# Shaping a nanobody against a Marinomonas DUF2789 protein

The target is a DUF2789 domain-containing protein from Marinomonas.

Target sequence: METQVHSINALFEQLGLDGTKRGIEKFVVASAPIPSHVNLWDAPIWTEAQATALKQMKADDADWSEVVDQLDVMLRA

Starting nanobody, numbered sequentially rather than by an antibody scheme: QVKLEESGGGLVQAGGSLRLSCAASGRTDDILMMGWFRQTPGKERELVAAILWESGYTHYADSVKGRFTISRDNAKSTVYLQMNSLKPEDTAVYYCAAISIGGVGFYWGPGTQVTVSS

In silico complex, binder last:
């Protein structure tokens, strides 16, 4: 049994954000759209710590990489 | 878990229209977003359109803006893609996709072929 679930809920909690359905939807509505030419972690919506975490998760952890891609999709317009 | 089934694909002449449907079943109360991706041979899947489930906020790839419209019917847990003014470049396998709050990764449908002939 895994001790950590790699879900969008868990990603938001790792970033110190509200990981409930309502919290995720509010964040996306408030933060989208990110311009198509800007990397997810380079968008001006993150703290330095959040941006670093997202970049590391995408680069270094296959389990988190897919969830980061889900967040990217949700935030693009 | 969420299961997705697409329908509505087929062969159409350039300038024509098709409407794709994707029905979600299973744990549909956890869905955050549904959308459509497409893939041609030798390329990665690309986002076409997406809709946030609760708010109805939509976004589109630049290549389809003004031609395609995504919509949803929450009572049926179904998302639609109205594709107008189709071009041969739109030829691809179209995949329905979903993001759920507790899921790991995207949920994908089996895909439906759309072929636009000149």
């Amino acid at each position: 049994m895994e001790t950590q679930v790699h879900s969008i809920n868990a990603l938001f909690e790792q970033l110190g954000l509200d990981g409930t359905k309502r919290g995720i939807e509010k964040f996306v509505v408030a933060s989208a759209p990110i311009p198509s030419h800007v990397n997810l972690w380079d968008a001006p919506i993150w703290t330095e710590a959040q941006a670093t975490a997202l970049k590391q998760m995408k680069a270094d952890d296959a389990d988190w990489s897919e969830v980061v891609d889900q967040l990217d999709v949700m935030l693009r317009a | 878990q969420v299961k997705l089934e697409e329908s509505g694909g087929g062969l159409v002449q350039a300038g024509g229209s098709l409407r794709l449907s994707c029905a979600a079943s299973g744990r549909t109360d956890d869905i955050l977003m549904m959308g459509w991706f497409r893939q041609t041979p030798g390329k990665e899947r690309e986002l076409v359109a997406a809709i946030l489930w609760e708010s109805g906020y939509t976004h589109y790839a630049d290549s389809v803006k003004g031609r395609f419209t995504i919509s949803r019917d929450n009572a049926k847990s179904t998302v639609y893609l109205q594709m107008n003014s189709l071009k041969p470049e739109d030829t691809a396998v179209y995949y329905c996709a979903a993001i759920s709050i507790g899921g790991v990764g995207f949920y994908w449908g089996p895909g439906t072929q759309v072929t636009v002939s000149s």

Every structure and every effect on binding here is a prediction, presumably a sensible one, and none has been measured.

## CDR3 and its neighbours

What does one added hydroxyl do? The binder's F106 rests against the target's Q70 and V73 and hydrogen-bonds through its backbone to E66, and the first round tries F106→Y. The design ranks lower than its parent, meaning the best design so far, and is dropped. No reliable bound arrangement emerges, so contacts cannot explain the loss.

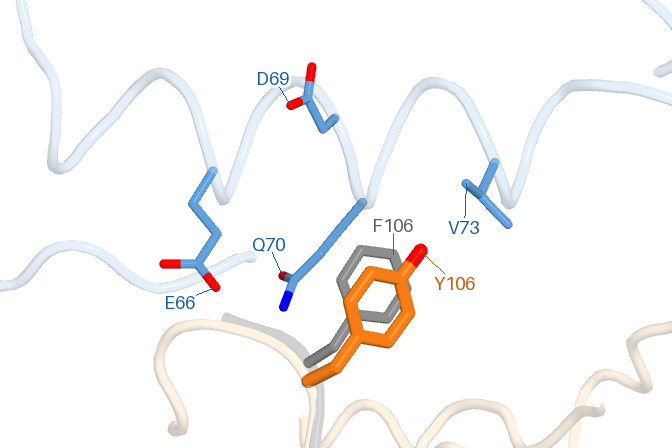
F106→Y beside the target's E66, Q70 and V73, with the old side chain gray, the new one orange and target residues blue. Here and below, any dashes link polar atoms that lie close in one sampled model; some don't hold up in repeat predictions, and the text doesn't count them.

How does a more polar CDR3 fare, with I101→Q and G103→R? I101 shares a backbone hydrogen bond with the target's N9 and lies against N9, T20, K21 and I24, while the binder's G103 grazes target residues H6, S7 and I8. Predicted affinity is lower, and the parent stays. The nanobody cannot be placed with confidence; losing a hydrophobic contact or a flexible glycine could be responsible.

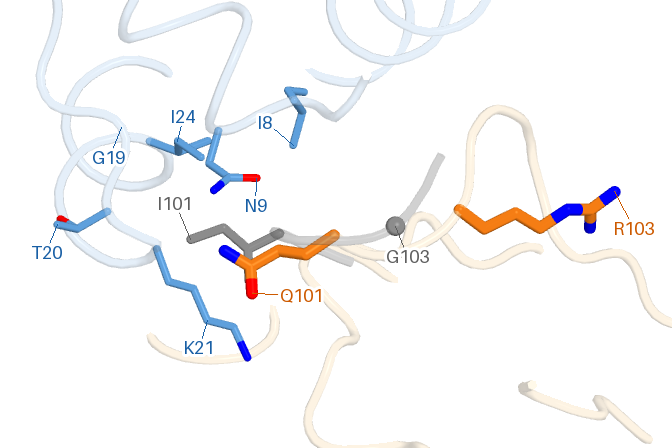
I101→Q and G103→R near the target's I8, N9, T20, K21 and I24.

What if that isoleucine, lying against the target's N9, T20, K21 and I24, is shortened by I101→V? The modelled interface improves, and this design becomes the parent. Valine gives up T20 but keeps the other contacts and the backbone bond. Elsewhere, the binder's L52 reaches the target's M74 and A77, while a hydrogen bond and a salt bridge to the target's K21 disappear. The smaller side chain may let the nanobody settle differently.

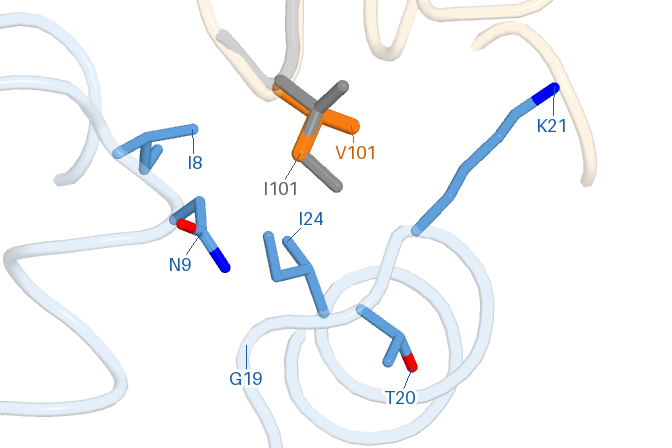
I101→V among the target's N9, T20, K21 and I24.

What comes of pairing L32→I in CDR1 with V104→P in CDR3? L32 touches the target's I24, E25 and M74, whereas V104 only brushes its V5 and H6. Computed binding is about level, so neither mutation is kept. I32 retains only the target's I24, and P104 remains peripheral. The binder's L52 loses its recent gains, but framework residues F37 and L47 meet the target's V73, perhaps compensating.

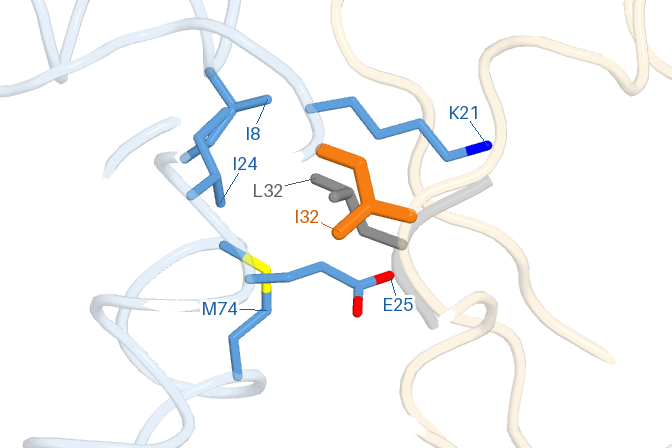
L32→I with the target's I24, E25 and M74.

And M33→L together with G102→Y? M33 sits on the target's V73 and M74, and G102 hardly reaches its V5 and S7. The pair ranks higher, and both are carried forward. Leucine covers the same hydrophobic residues with a less flexible chain, and tyrosine now leans on the target's N9. Either could account for the gain.

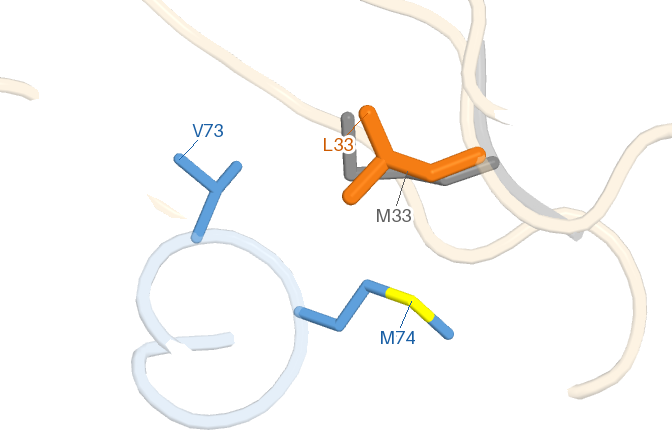
M33→L against the target's V73 and M74.

What happens with an aromatic ring at position 101, through V101→Y? In this parent, valine touches the target's K21 and bonds backbone to backbone with its N9. Computed binding goes down sharply, and valine stays. Tyrosine spreads over the target's N9, G19, T20, K21 and I24 and hydrogen-bonds to the G19 backbone. Yet N9 loses both its backbone bond and its contact with the binder's Y102, suggesting that the ring displaces the loop from its anchor.

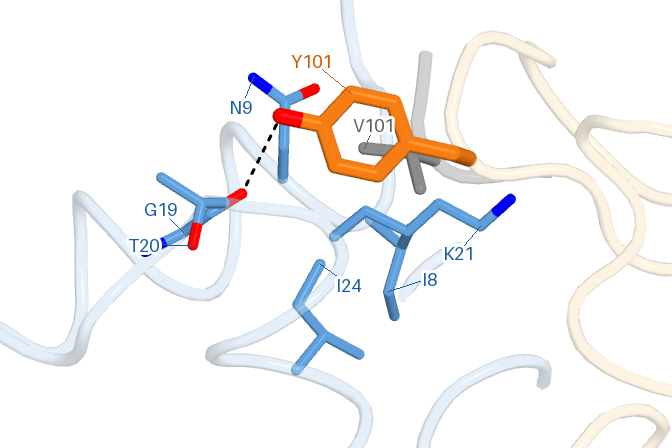
V101→Y amid the target's N9, G19, T20, K21 and I24.

## CDR1, CDR2 and the target's helices

How does the interface respond when L32→A trims the leucine touching the target's I24 and M74? Predicted affinity is much lower, and the mutation is discarded. Alanine scarcely reaches M74, and a restored salt bridge from the binder's E54 to the target's K21 does not make up the difference. Leucine probably serves as a hydrophobic bridge between two target helices.

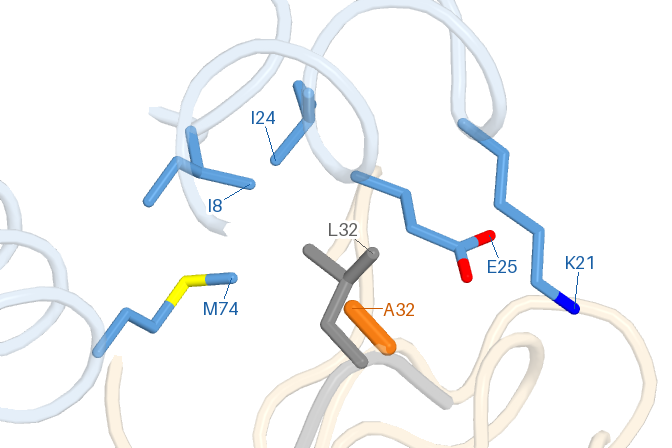
L32→A facing the target's I8, I24 and M74.

What about the charged pair L33→R and E54→D? L33 covers the target's V73 and M74, while E54, in CDR2, lies against the target's similarly charged E25. The modelled interface deteriorates badly, leaving the parent in place. R33 loses the target's V73; D54 forms a salt bridge with its K21 but remains near E25. A charge on the hydrophobic patch is a likely cost, though this round does not isolate it.

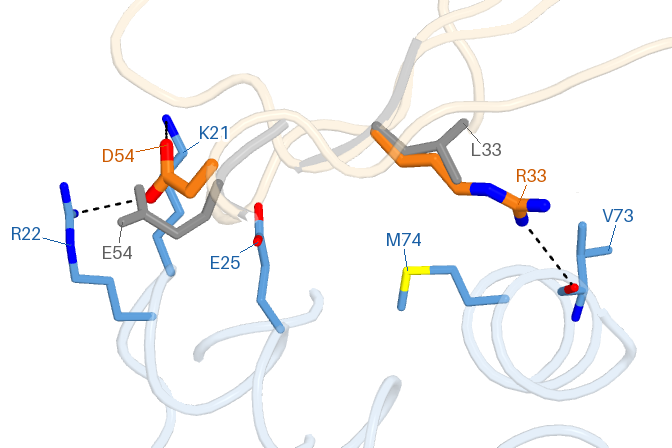
L33→R and E54→D near the target's K21, E25, V73 and M74, with the old binder overlaid on the new pose.

Suppose the mutations stay hydrophobic, as L33→F and I99→L do? L33 meets the target's V73 and M74, and CDR3's I99 meets its Q70 and M74. This design ranks far lower and is set aside. Both positions keep their partners, but the binder's L52 comes away from the target's M74 and A77. The altered shapes may fit poorly around M74, although the contacts alone hardly explain so large a drop.

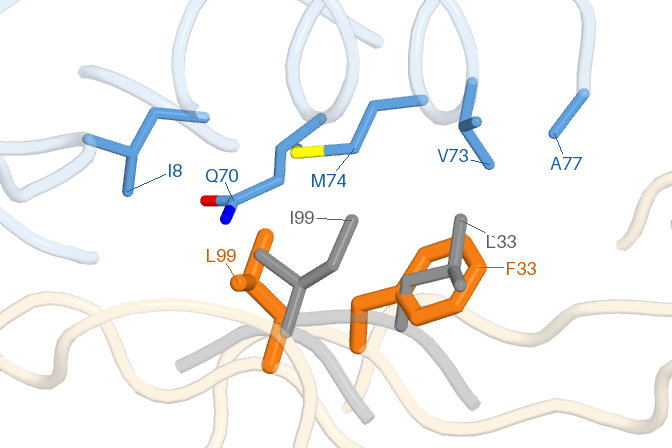
L33→F and I99→L around the target's Q70, V73 and M74.

What does I31→E do, given that I31 only skims the target's positively charged K21? Computed binding goes down, so isoleucine remains. The glutamate forms no salt bridge and lies loosely near both K21 and the target's acidic E25. The binder's E54 does pair with K21, but L33 loses the target's V73, and L52 its M74 and A77. That lost packing may outweigh the polar gain.

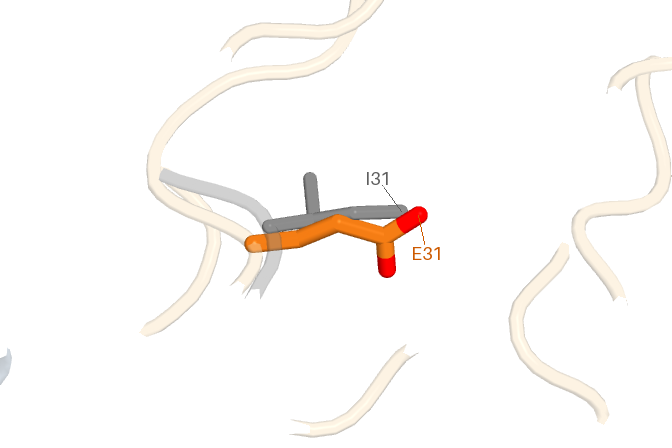
I31→E, with no target residue near enough to be drawn.

And a glutamate over the target's V73 and M74, where leucine now sits, through L33→E alone? Predicted affinity is lower, and the parent is retained. Like arginine before it, glutamate holds on to M74 and loses V73. The patch appears to prefer a nonpolar partner to a charge of either sign.

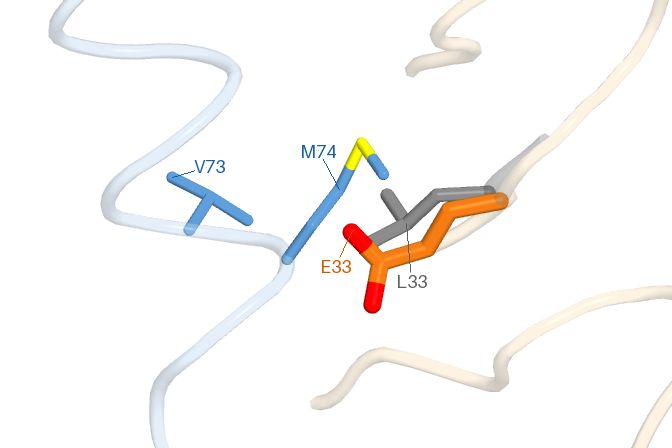
L33→E over the target's V73 and M74.

## The rim and the loops around it

Do two tyrosines matter as tyrosines? This round makes Y57→F, at a residue just grazing the target's A77, and Y102→L, at one resting on its N9. The ranking is essentially unchanged, and the parent continues. Each replacement makes the same contact as before, which suggests that neither the hydroxyl at 57 nor the ring at 102 is essential.

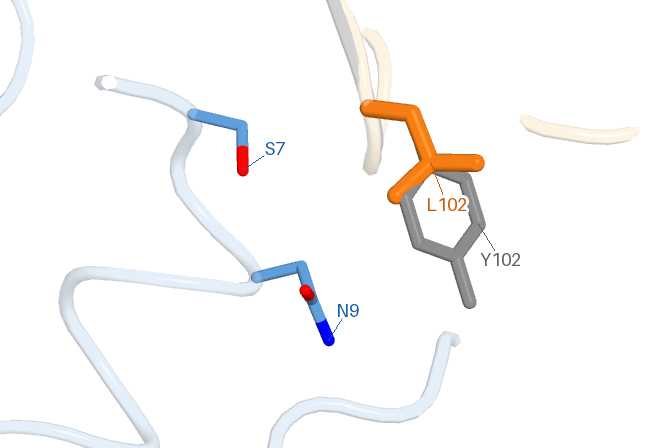
Y102→L next to the target's S7 and N9.

What follows from L32→E, Y102→V and F106→P at once? L32 spans the target's I24 and M74, Y102 touches its N9, and F106 lies on its E66 and Q70, with a backbone bond to E66. Computed binding falls steeply, and all three are dropped. With no trustworthy placement, only general chemistry offers reasons: glutamate brings charge to a hydrophobic site, and proline constrains the backbone and removes its amide hydrogen.

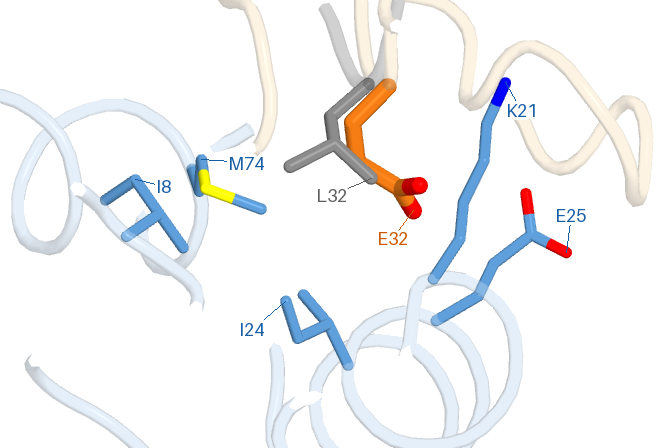
L32→E near the target's I8, I24 and M74.

Since F106 touches the target's Q70 and acidic E66, what does F106→R bring? Predicted affinity holds roughly steady, and the mutation is not adopted. Arginine keeps the backbone bond to E66, adds a salt bridge to it and still lies along Q70. However, the binder's G105 loses its hydrogen bond to Q70, so gains and losses may cancel.

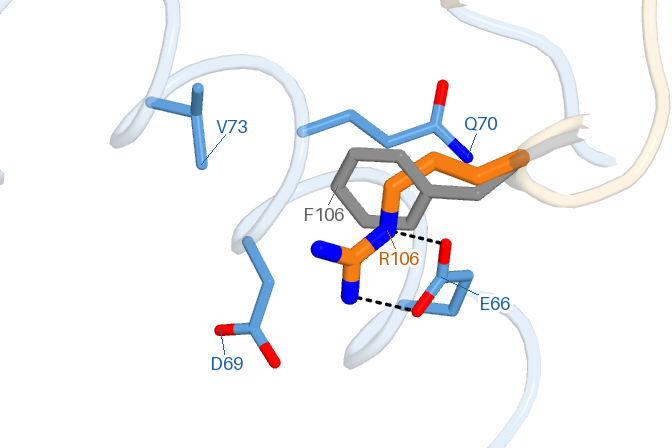
F106→R alongside the target's E66, D69 and Q70.

How do E54→N, Y57→S and F106→Y behave together? E54 presses on the target's like-charged E25, Y57 brushes its A77, and F106 contacts its E66 and Q70. The modelled interface improves, and all three enter the parent. N54 meets the target's E25 without repulsion, S57 settles against its A77, and Y106 keeps Q70 but lets go of E66. The binder's L32 and L47 also gain the target's I8 and V73, respectively. Charge relief is a plausible cause, but none is isolated; F106→Y alone ranked lower in the starting design.

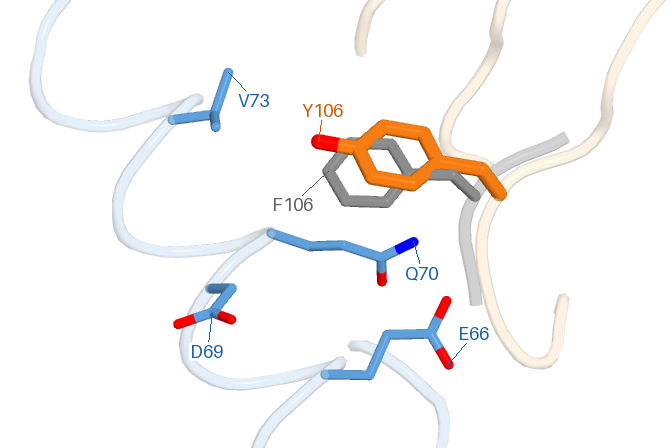
F106→Y by the target's E66, Q70 and V73.

What if V101→I and Y106→F restore two starting residues, accompanied by Y102→N? V101 bonds to the target's N9 and touches its K21, Y102 rests on its N9, and Y106 on its Q70. The design ranks much lower and is rejected. I101 and F106 recover earlier contacts, but N102 only skims the target, and the binder's L32 and L47 lose what they just gained. Weaker packing at 102 may contribute, as may isoleucine, which already trailed valine at 101.

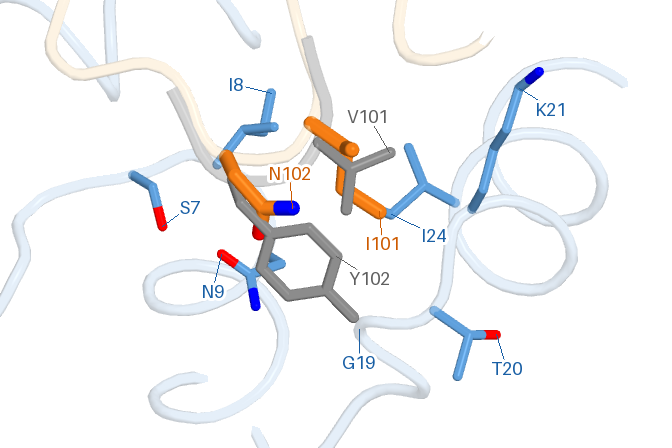
V101→I and Y102→N with the target's S7, N9, T20, K21 and I24.

What results from D29→G, L33→I and N54→R? D29 hydrogen-bonds through its backbone to the target's K21, L33 covers its V73 and M74, and N54 touches its E25. The modelled interface deteriorates severely, so the parent stands. G29 preserves the backbone bond, but I33 loses the target's V73. R54 forms a salt bridge with the target's E25 while approaching its positive R22. Lost packing and new repulsion are both plausible costs.

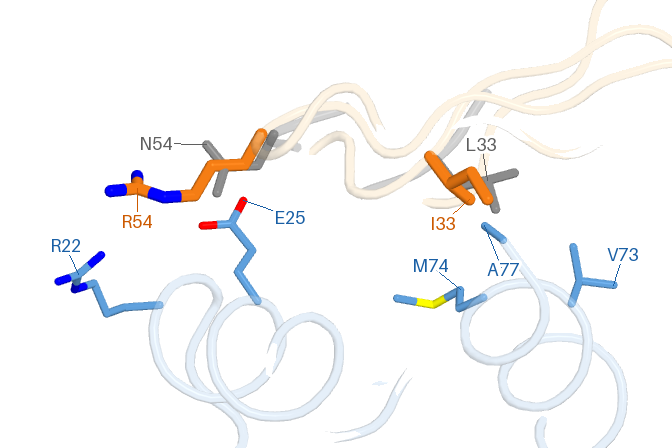
L33→I and N54→R near the target's R22, E25, V73 and M74.

And what of I31→L, L52→K and Y102→F? I31 lightly touches the target's K21 and E25, L52 nestles against its V28, M74 and A77, and Y102 lies on its N9. Predicted affinity is lower, and none is kept. L31 and F102 behave like their predecessors, while K52 hydrogen-bonds to the backbone of the target's M74 but loses A77. Lysine's charge in nonpolar surroundings is the likeliest explanation, though it is not tested alone.

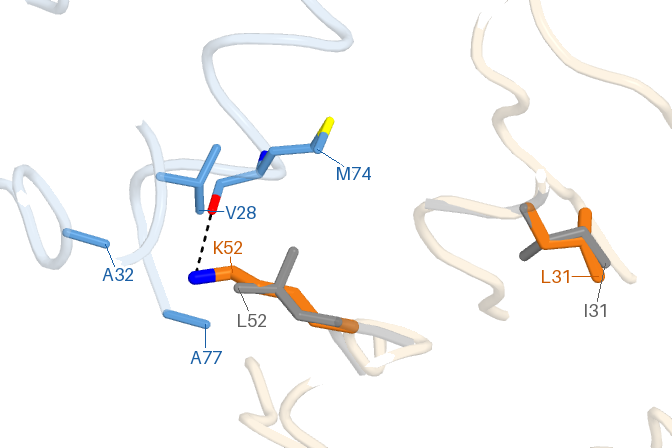
L52→K and I31→L, with the target's V28, M74 and A77.

## The whole interface

The best design carries M33→L, E54→N, Y57→S, I101→V, G102→Y and F106→Y. It ranks far higher than the start, and its interface is predicted with confidence.

Its sequence: QVKLEESGGGLVQAGGSLRLSCAASGRTDDILLMGWFRQTPGKERELVAAILWNSGSTHYADSVKGRFTISRDNAKSTVYLQMNSLKPEDTAVYYCAAISVYGVGYYWGPGTQVTVSS

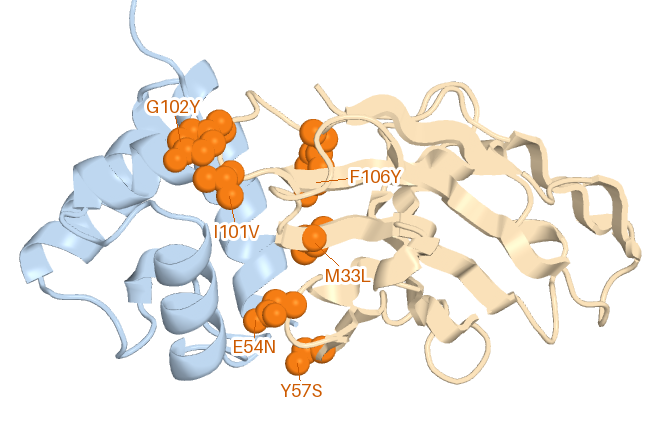
The final complex, with the target pale blue, the binder pale orange and side chains that differ from the start as orange spheres.

What, then, does this target want? The predictions favor hydrophobic cover around its M74, supplied by the binder's L32, L33, L52 and I99, with framework L47 helping over the target's V73. Position 32 seems to need the bulk of leucine or isoleucine, and the best designs have leucine at 33.

In CDR3, they favor a compact valine at 101 that preserves the backbone bond to the target's N9, beside a sizeable residue such as tyrosine or leucine at 102. The binder's G105 and Y106 hold the target's Q70, though the preferred side chain at 106 seems to depend on context. In CDR2, a neutral asparagine at 54 and a small serine at 57 look suitable, on the evidence of a combined change.

The predictions argue against charge at binder positions 32, 33 and 52, glutamate at 31, alanine at 32 and a bulky ring at 101. They also discourage trading hydrophobic fit for a salt bridge, since no design that gains one ranks higher than its parent.